The binder covers a two-part surface on a DUF4384 domain-containing protein from Pseudomonadota: a largely hydrophobic patch of strands and, beside it, the acidic C-terminal tail. The binder is a nanobody of 114 residues. Every structure and outcome here is computed, and none rests on a binding measurement.

Target: MEKDDTRRAMSYNAAVEAGLEPRTYEFKNVPEGVWAARLDFKVWSNKSAAGHLRCYFTSHADNSRYLLSAFRPTQPGSRRYSPKDDGIDFSQPGLNGQSFLLEVGRTAKGIVSWIGAEFDEDA

Starting design: DVQLQESGGGLVQAGGSLRLSCAASGSISSFYRIGWWRQAPGKEREFVARISRRGITKLADSVKGRFTISIDSAENTLALQMNRLKPEDTAVYYCFALLDRRYWGQGTQVTVSS

The predicted pose of the binder on its target:
């Protein structure tokens, strides 16, 4: 399925049926700061609402699995799903299997905040 | 915590050369990226050059063919060789490293006179 290697996001049920194991990904205790990871797959969350894109990553450091959510930026006319307004559009095809440098922080209430991402050219 | 210290800046005639160095307190080979940015008076800081852990380099178009970036692992230093300098290269040059966060040096002034 060479053309489908550019796969876009899937439904949660489709990911489960494909054996991708979305339930094994940690979403609360995500490491802060900058770390390298491979994008495994993407899932649309709640396709009937303002929606966000769940991005499932495996850390290169220890193979731990983490979930980060990308929302549509506030910039007018943007159709990308990214942690920041001018960032990589994670909804685009061709990203699965690629490596990224991820930047993660926390809000004042301690909630995970995905701050940025860029391609990891060393991967 | 990483500390970066630039050296080698100064005044040079157009067409001349300078070599900047950046000493790091942590192992340079562990950084995802290390490189140089510069800022001229009244302008925004702009990218100059970077090198990755595997030695993948990138240079800004305005300096390609004139500047070379390198790492000396034995001395744990980053270098920027600047040849055929132009007055437009006049700026404060900052060492930059990316590891668990972004780190910046204090900057070193480069002035290129006609």
């Amino acid at each position: 399925m060479e053309k489908d290697d550019t796969r876009r996001a899937m439904s949660y049920n489709a990911a489960v049926e494909a054996g991708l194991e979305p339930r094994t990904y940690e979403f609360k205790n995500v490491p802060e700061g900058v770390w390298a990871a491979r994008l495994d797959f993407k899932v649309w969350s709640n396709k009937s609402a303002a929606g966000h894109l769940r991005c499932y990553f495996t850390s290169h450091a220890d193979n731990s699995r983490y979930l980060l959510s990308a929302f549509r930026p506030t910039q007018p006319g943007s159709r990308r799903y990214s942690p920041k307004d001018d960032g990589i559009d994670f909804s685009q095809p061709g990203l699965n299997g690629q490596s990224f440098l991820l930047e993660v922080g926390r809000t004042a209430k301690g909630i995970v905040s995905w701050i940025g991402a860029e391609f990891d050219e060393d991967a | 915590d990483v500390q970066l210290q630039e050296s080698g800046g100064g005044l040079v005639q157009a067409g001349g050369s300078l070599r900047l160095s950046c000493a790091a307190s942590g192992s340079i080979s562990s950084f995802y990226r290390i490189g140089w940015w510069r800022q001229a008076p009244g302008k925004e800081r702009e990218f100059v050059a970077r090198i990755s852990r595997r030695g993948i380099t990138k240079l800004a178009d305005s300096v390609k063919g004139r500047f070379t970036i390198s790492i000396d692992s034995a001395e744990n230093t980053l270098a920027l060789q600047m040849n055929r300098l132009k007055p437009e290269d006049t700026a404060v040059y900052y060492c930059f490293a990316l590891l668990d966060r972004r780190y910046w040096g204090q900057g070193t002034q480069v002035t290129v006179s006609s």

Numbering is sequential along each chain, with no antibody scheme, and all substitutions are in the binder. Initially, binder Y32 in CDR1 rests on target V34, W35, A36 and L101, while R33 pairs with target E118 and E121. CDR2 meets target E121 and D122, and CDR3 reaches target V34 and E103.

## Variant 1

Predicted affinity following L99A and R102K, both in CDR3, turns out higher. K102 keeps the salt bridge to target E103 and adds packing against it, while A99 only grazes target V34, as leucine did. The lysine may fit more closely, though either substitution could be responsible. Both carry forward.

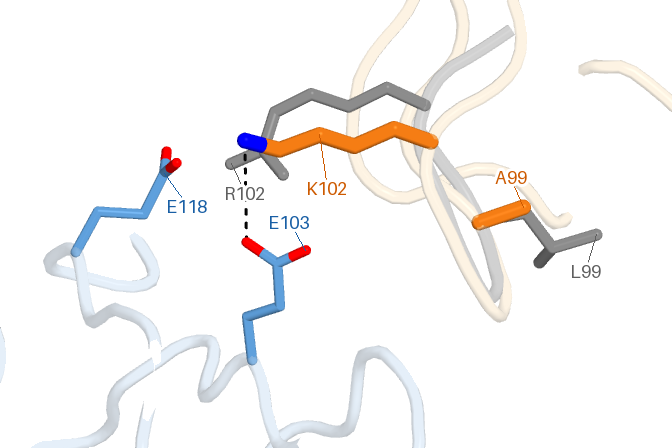
R102K and L99A near target E103 and E118, with old side chains gray, new ones orange and target residues blue. Only one of the repeated predictions is pictured each time, with dashes for its possible hydrogen bonds; a bond that most other predictions lack is treated as absent in the text.

## Variant 2

Versus the best design so far, R53N, R54Y and I56N are predicted to bind far worse. No reliable pose emerges. In CDR2, R53 had paired with target D120 and D122, R54 had hydrogen-bonded to D122, and I56 had rested on target E121. Removing two positive charges beside the acidic tail is a plausible cause.

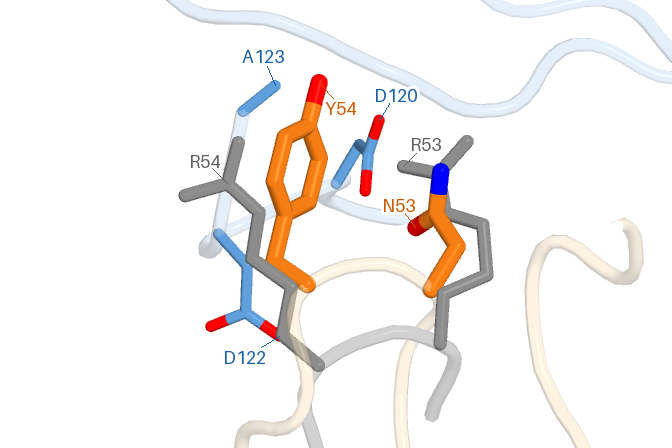
R54Y and R53N near target D120, D122 and A123.

## Variant 3

The R33Q and D100R variant is dropped, with weaker predicted binding. Glutamine gives up the salt bridges to target E118 and E121 and the hydrogen bond to target F119's backbone. Binder R53 also loses target D120. R100 keeps its backbone bond to target V34, so suspicion falls mainly on the charge lost at 33.

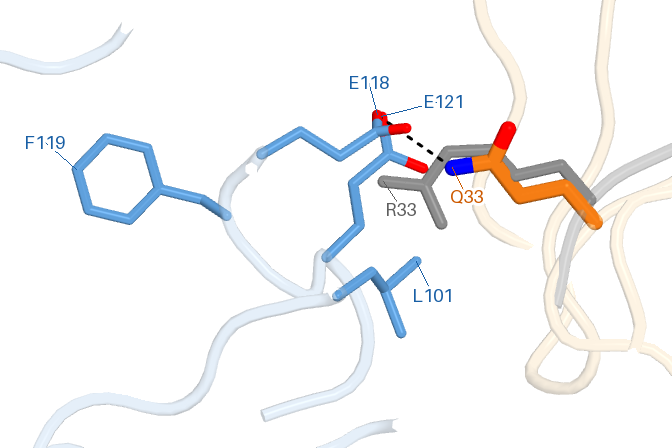
R33Q near target L101, E118, F119 and E121.

## Variant 4

Modelled affinity following S52N, R53N and D100R turns out much lower, and the binder cannot be placed with confidence. S52 and R53 had both hydrogen-bonded to target D122. Asparagine can donate such bonds, but it is bulkier than serine and lacks arginine's charge, which may unsettle this grip.

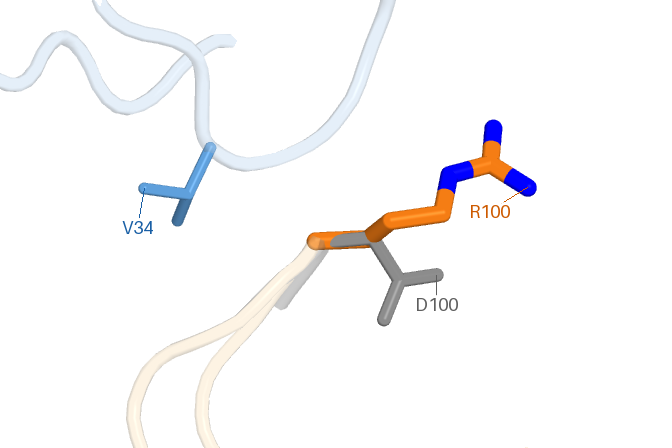
D100R near target V34, with the variant laid onto the earlier design's pose.

## Variant 5

Against the best design so far, Y32Q, S52R and R53H are expected to bind far worse. The pose is uncertain. These substitutions remove the aromatic ring from target V34, A36 and L101 and replace two partners of target D122, so both parts of the interface may suffer.

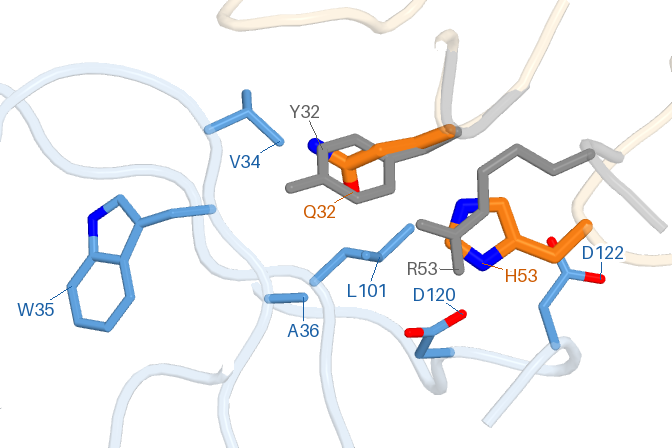
Y32Q and R53H near target V34, A36, L101, D120 and D122, with the variant laid onto the earlier design's pose.

## Variant 6

The R33K, S52K and I56F variant is discarded, with far weaker predicted binding and no dependable pose. Position 33 stays positive for target E118, but larger side chains replace the serine at target D122 and the isoleucine at target E121. Crowding could outweigh the added charge.

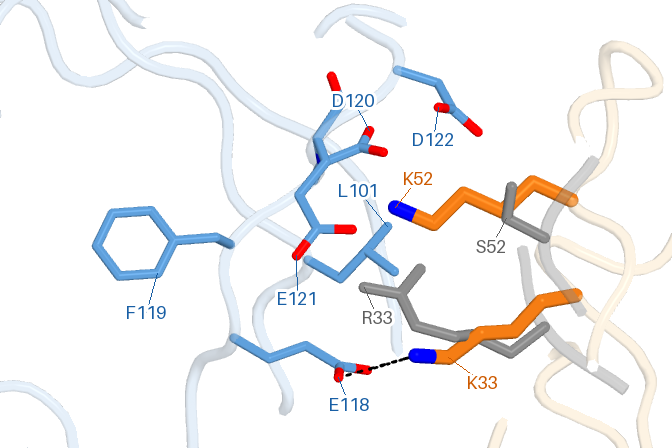
R33K and S52K near target L101 and E118 through D122.

## Variant 7

Computed affinity following R33G, I56R and L98R turns out much lower, without a settled pose. Glycine cannot replace R33's salt bridges to target E118 and E121, and I56 no longer offers its packing on E121. In CDR3, a charge replaces the leucine lying on target V34, probably a poor match for that hydrophobic neighbour.

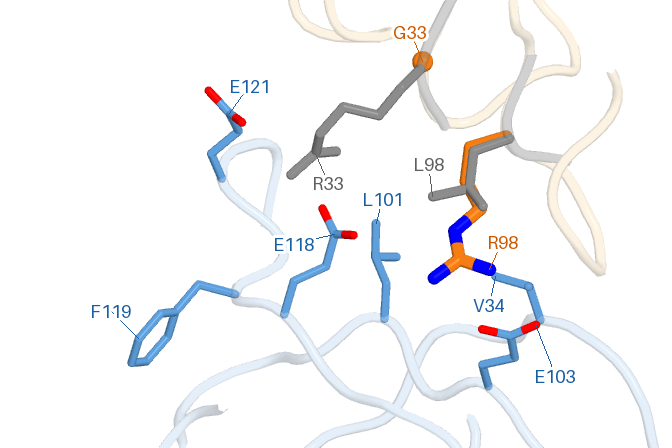
L98R and R33G near target V34, L101, E103, E118 and E121, with the variant laid onto the earlier design's pose.

## Variant 8

Versus the best design so far, R54T, K58H and D100S are predicted to bind better. T54 hydrogen-bonds to the side chain of target D122, where arginine bonded to its backbone. H58 reaches target E121, whereas lysine had no lasting contact, and S100 retains the backbone bond to target V34. The new bonds, and one less negative charge near an acidic surface, may offset binder R53 losing target D120. All three carry forward.

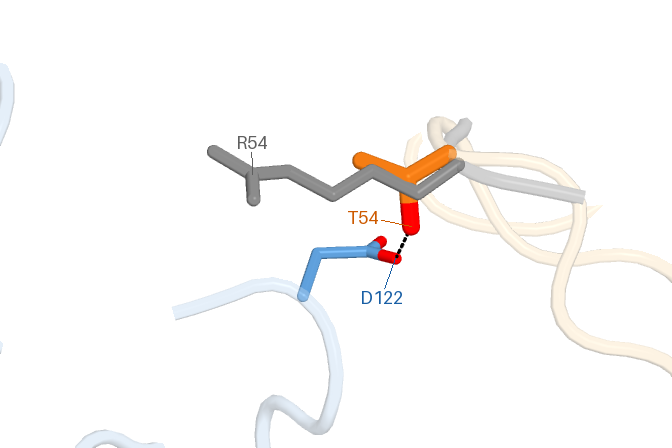
R54T near target D122.

## Variant 9

The S52F, R53T and R101N variant is dropped, as modelled binding is far weaker. No convincing pose is found. Binder R101 had only brushed target V34, so the likelier causes are losing S52's hydrogen bond and R53's salt bridge, both to target D122.

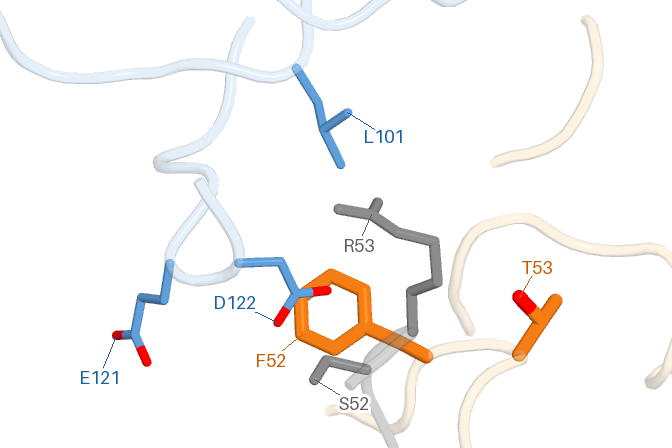
S52F and R53T near target L101, E121 and D122.

## Variant 10

Predicted affinity following S52N, I56S and A99L turns out much lower, with placement unresolved. S52 and I56 had both packed on target E121, and A99 had hardly met target V34. Every replacement of S52 has been larger and has accompanied a steep fall, suggesting limited room, although none comes alone.

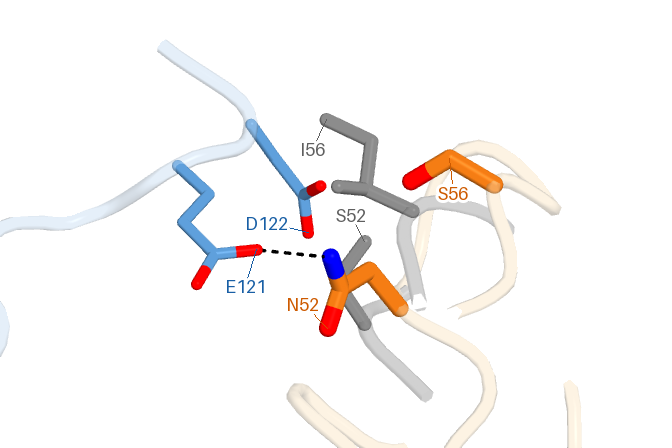
S52N and I56S near target E121 and D122.

## Variant 11

Compared with the best design so far, R33K, R50H and I56K are expected to bind better. Of R33's salt bridges, K33 retains only that to target E118. H50 trades a salt bridge to target E121 for a hydrogen bond, and K56 bonds to E121's backbone where isoleucine packed. Binder R53 regains target D120. The contacts do not clearly explain the gain, but R33K alone evidently need not cause variant 6's collapse. All three carry forward.

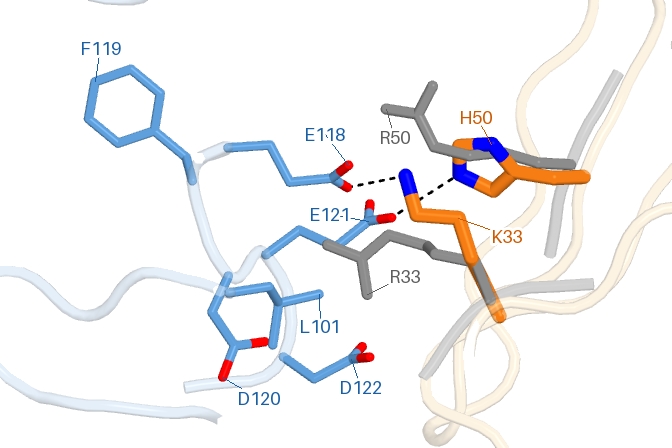
R33K and R50H near target L101 and E118 through D122.

## Variant 12

The Y32E, L98I and K102R variant is set aside, with far weaker predicted binding. E32 still touches target L101 but loses target V34 and A36, and brings a negative charge near target D122. I98 stays on V34, while R102 shifts its salt bridge from target E103 to E118. Binder K33 gains contacts, but S52 and R53 lose some. Lost packing and repulsion at 32 offer the simplest explanation.

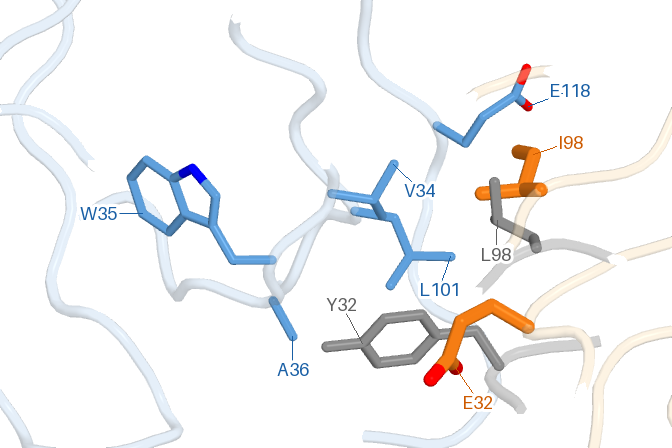
Y32E and L98I near target V34, W35, A36, L101 and E118.

## Variant 13

Modelled affinity following Y32L, R53Y and A99K turns out much lower, and no pose is trustworthy. Leucine may cover target V34, A36 and L101 less well than tyrosine, and Y53 cannot form salt bridges with target D120 and D122. The effect of K99, at the interface's edge, is unclear.

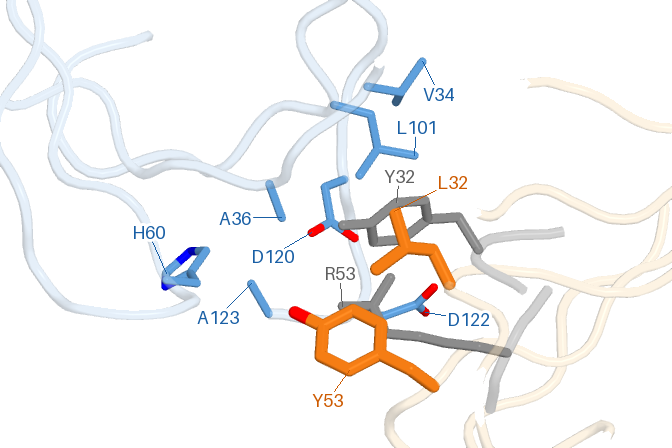
R53Y and Y32L near target V34, A36, L101, D120 and D122.

## Variant 14

Versus the best design so far, T54R and A99L are predicted to bind far worse. Both restore starting residues. R54 bonds to the backbone of target D122 instead of its side chain, and L99 still only skims target V34. Binder R53 and K102 lose their salt bridges to target D120 and E103, respectively, so the extra bulk may act indirectly.

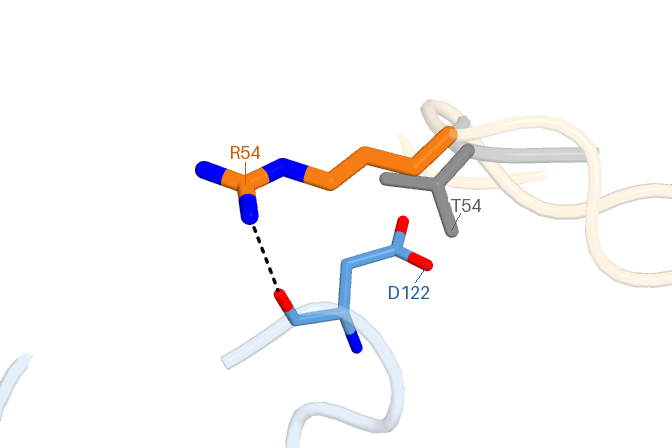
T54R near target D122.

## Variant 15

The T54S and L98R variant is dropped, with much weaker computed binding and no secure pose. Serine keeps the hydroxyl with which T54 could bond to target D122. The more drastic change, and the likelier cause, is again arginine replacing the leucine on target V34.

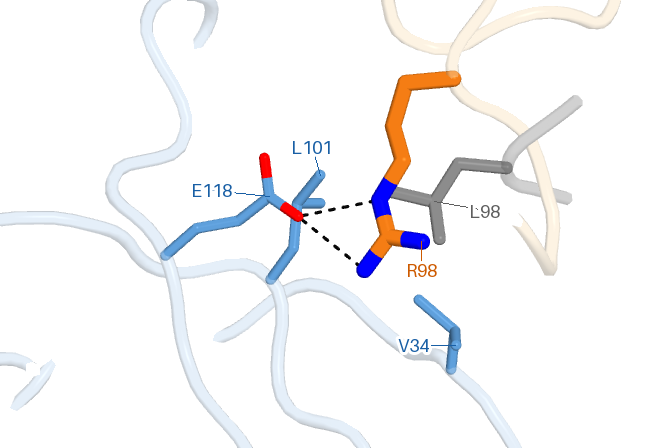
L98R near target V34, L101 and E118.

## Variant 16

Predicted affinity following Y32L, T54Y and K102F turns out much lower, with the pose in doubt. The ring on the hydrophobic patch goes, a bulky residue replaces threonine at target D122, and phenylalanine cannot pair with target E103. Any of these could contribute.

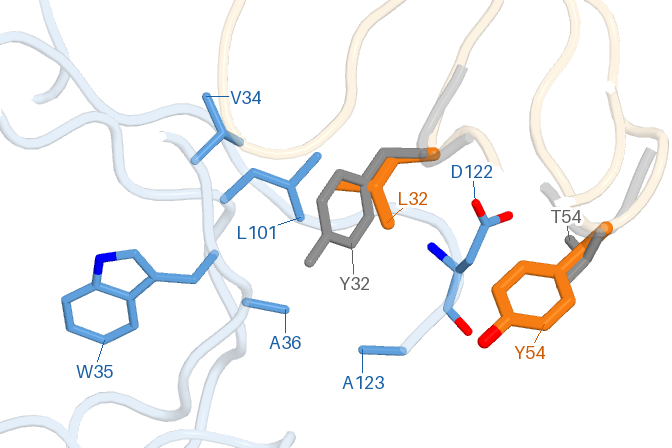
Y32L and T54Y near target V34, A36, L101 and D122, with the variant laid onto the earlier design's pose.

## The resulting design

Variant 11 is the best overall, combining R33K, R50H, R54T, I56K, K58H, L99A, D100S and R102K. It is predicted to bind far better than the starting design, with moderate confidence in the modelled interface.

Final design: DVQLQESGGGLVQAGGSLRLSCAASGSISSFYKIGWWRQAPGKEREFVAHISRTGKTHLADSVKGRFTISIDSAENTLALQMNRLKPEDTAVYYCFALASRKYWGQGTQVTVSS

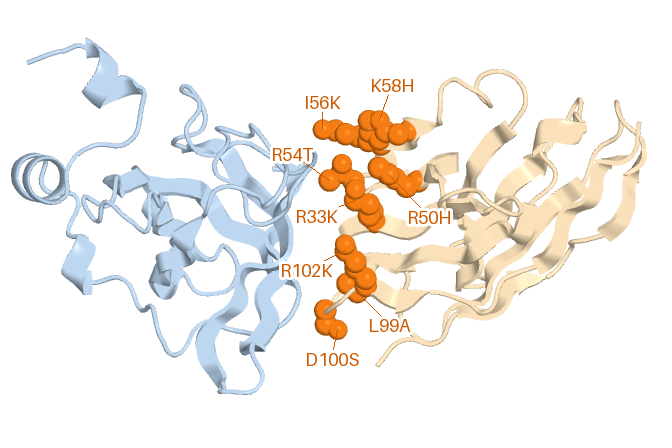
The whole final complex, with the target pale blue, the binder pale orange and side chains that differ from the start as orange spheres.

## What the target wants

Because substitutions always come in groups, individual preferences remain inferences. On the strands, the predictions favor binder Y32 over target V34, A36 and L101, and hydrophobic L98 against V34. Binder position 100 bonds to V34 through its backbone, with serine in the best design and a small alanine beside it at 99. Positive side chains at binder 33 and 102, both lysine here, pair with target E118 and E103.

At the tail, the predictions favor binder R53 bridging target D120 and D122, flanked by small hydroxyl residues, S52 and T54. Binder H50, K56 and H58 supply hydrogen bonds to target E121. Placement seems to matter more than total positive charge, since the best design has fewer arginines than the start. The predictions argue against enlarging binder 52, neutralizing 33 or 53, replacing the ring at 32, especially with an acid, and putting arginine at 98.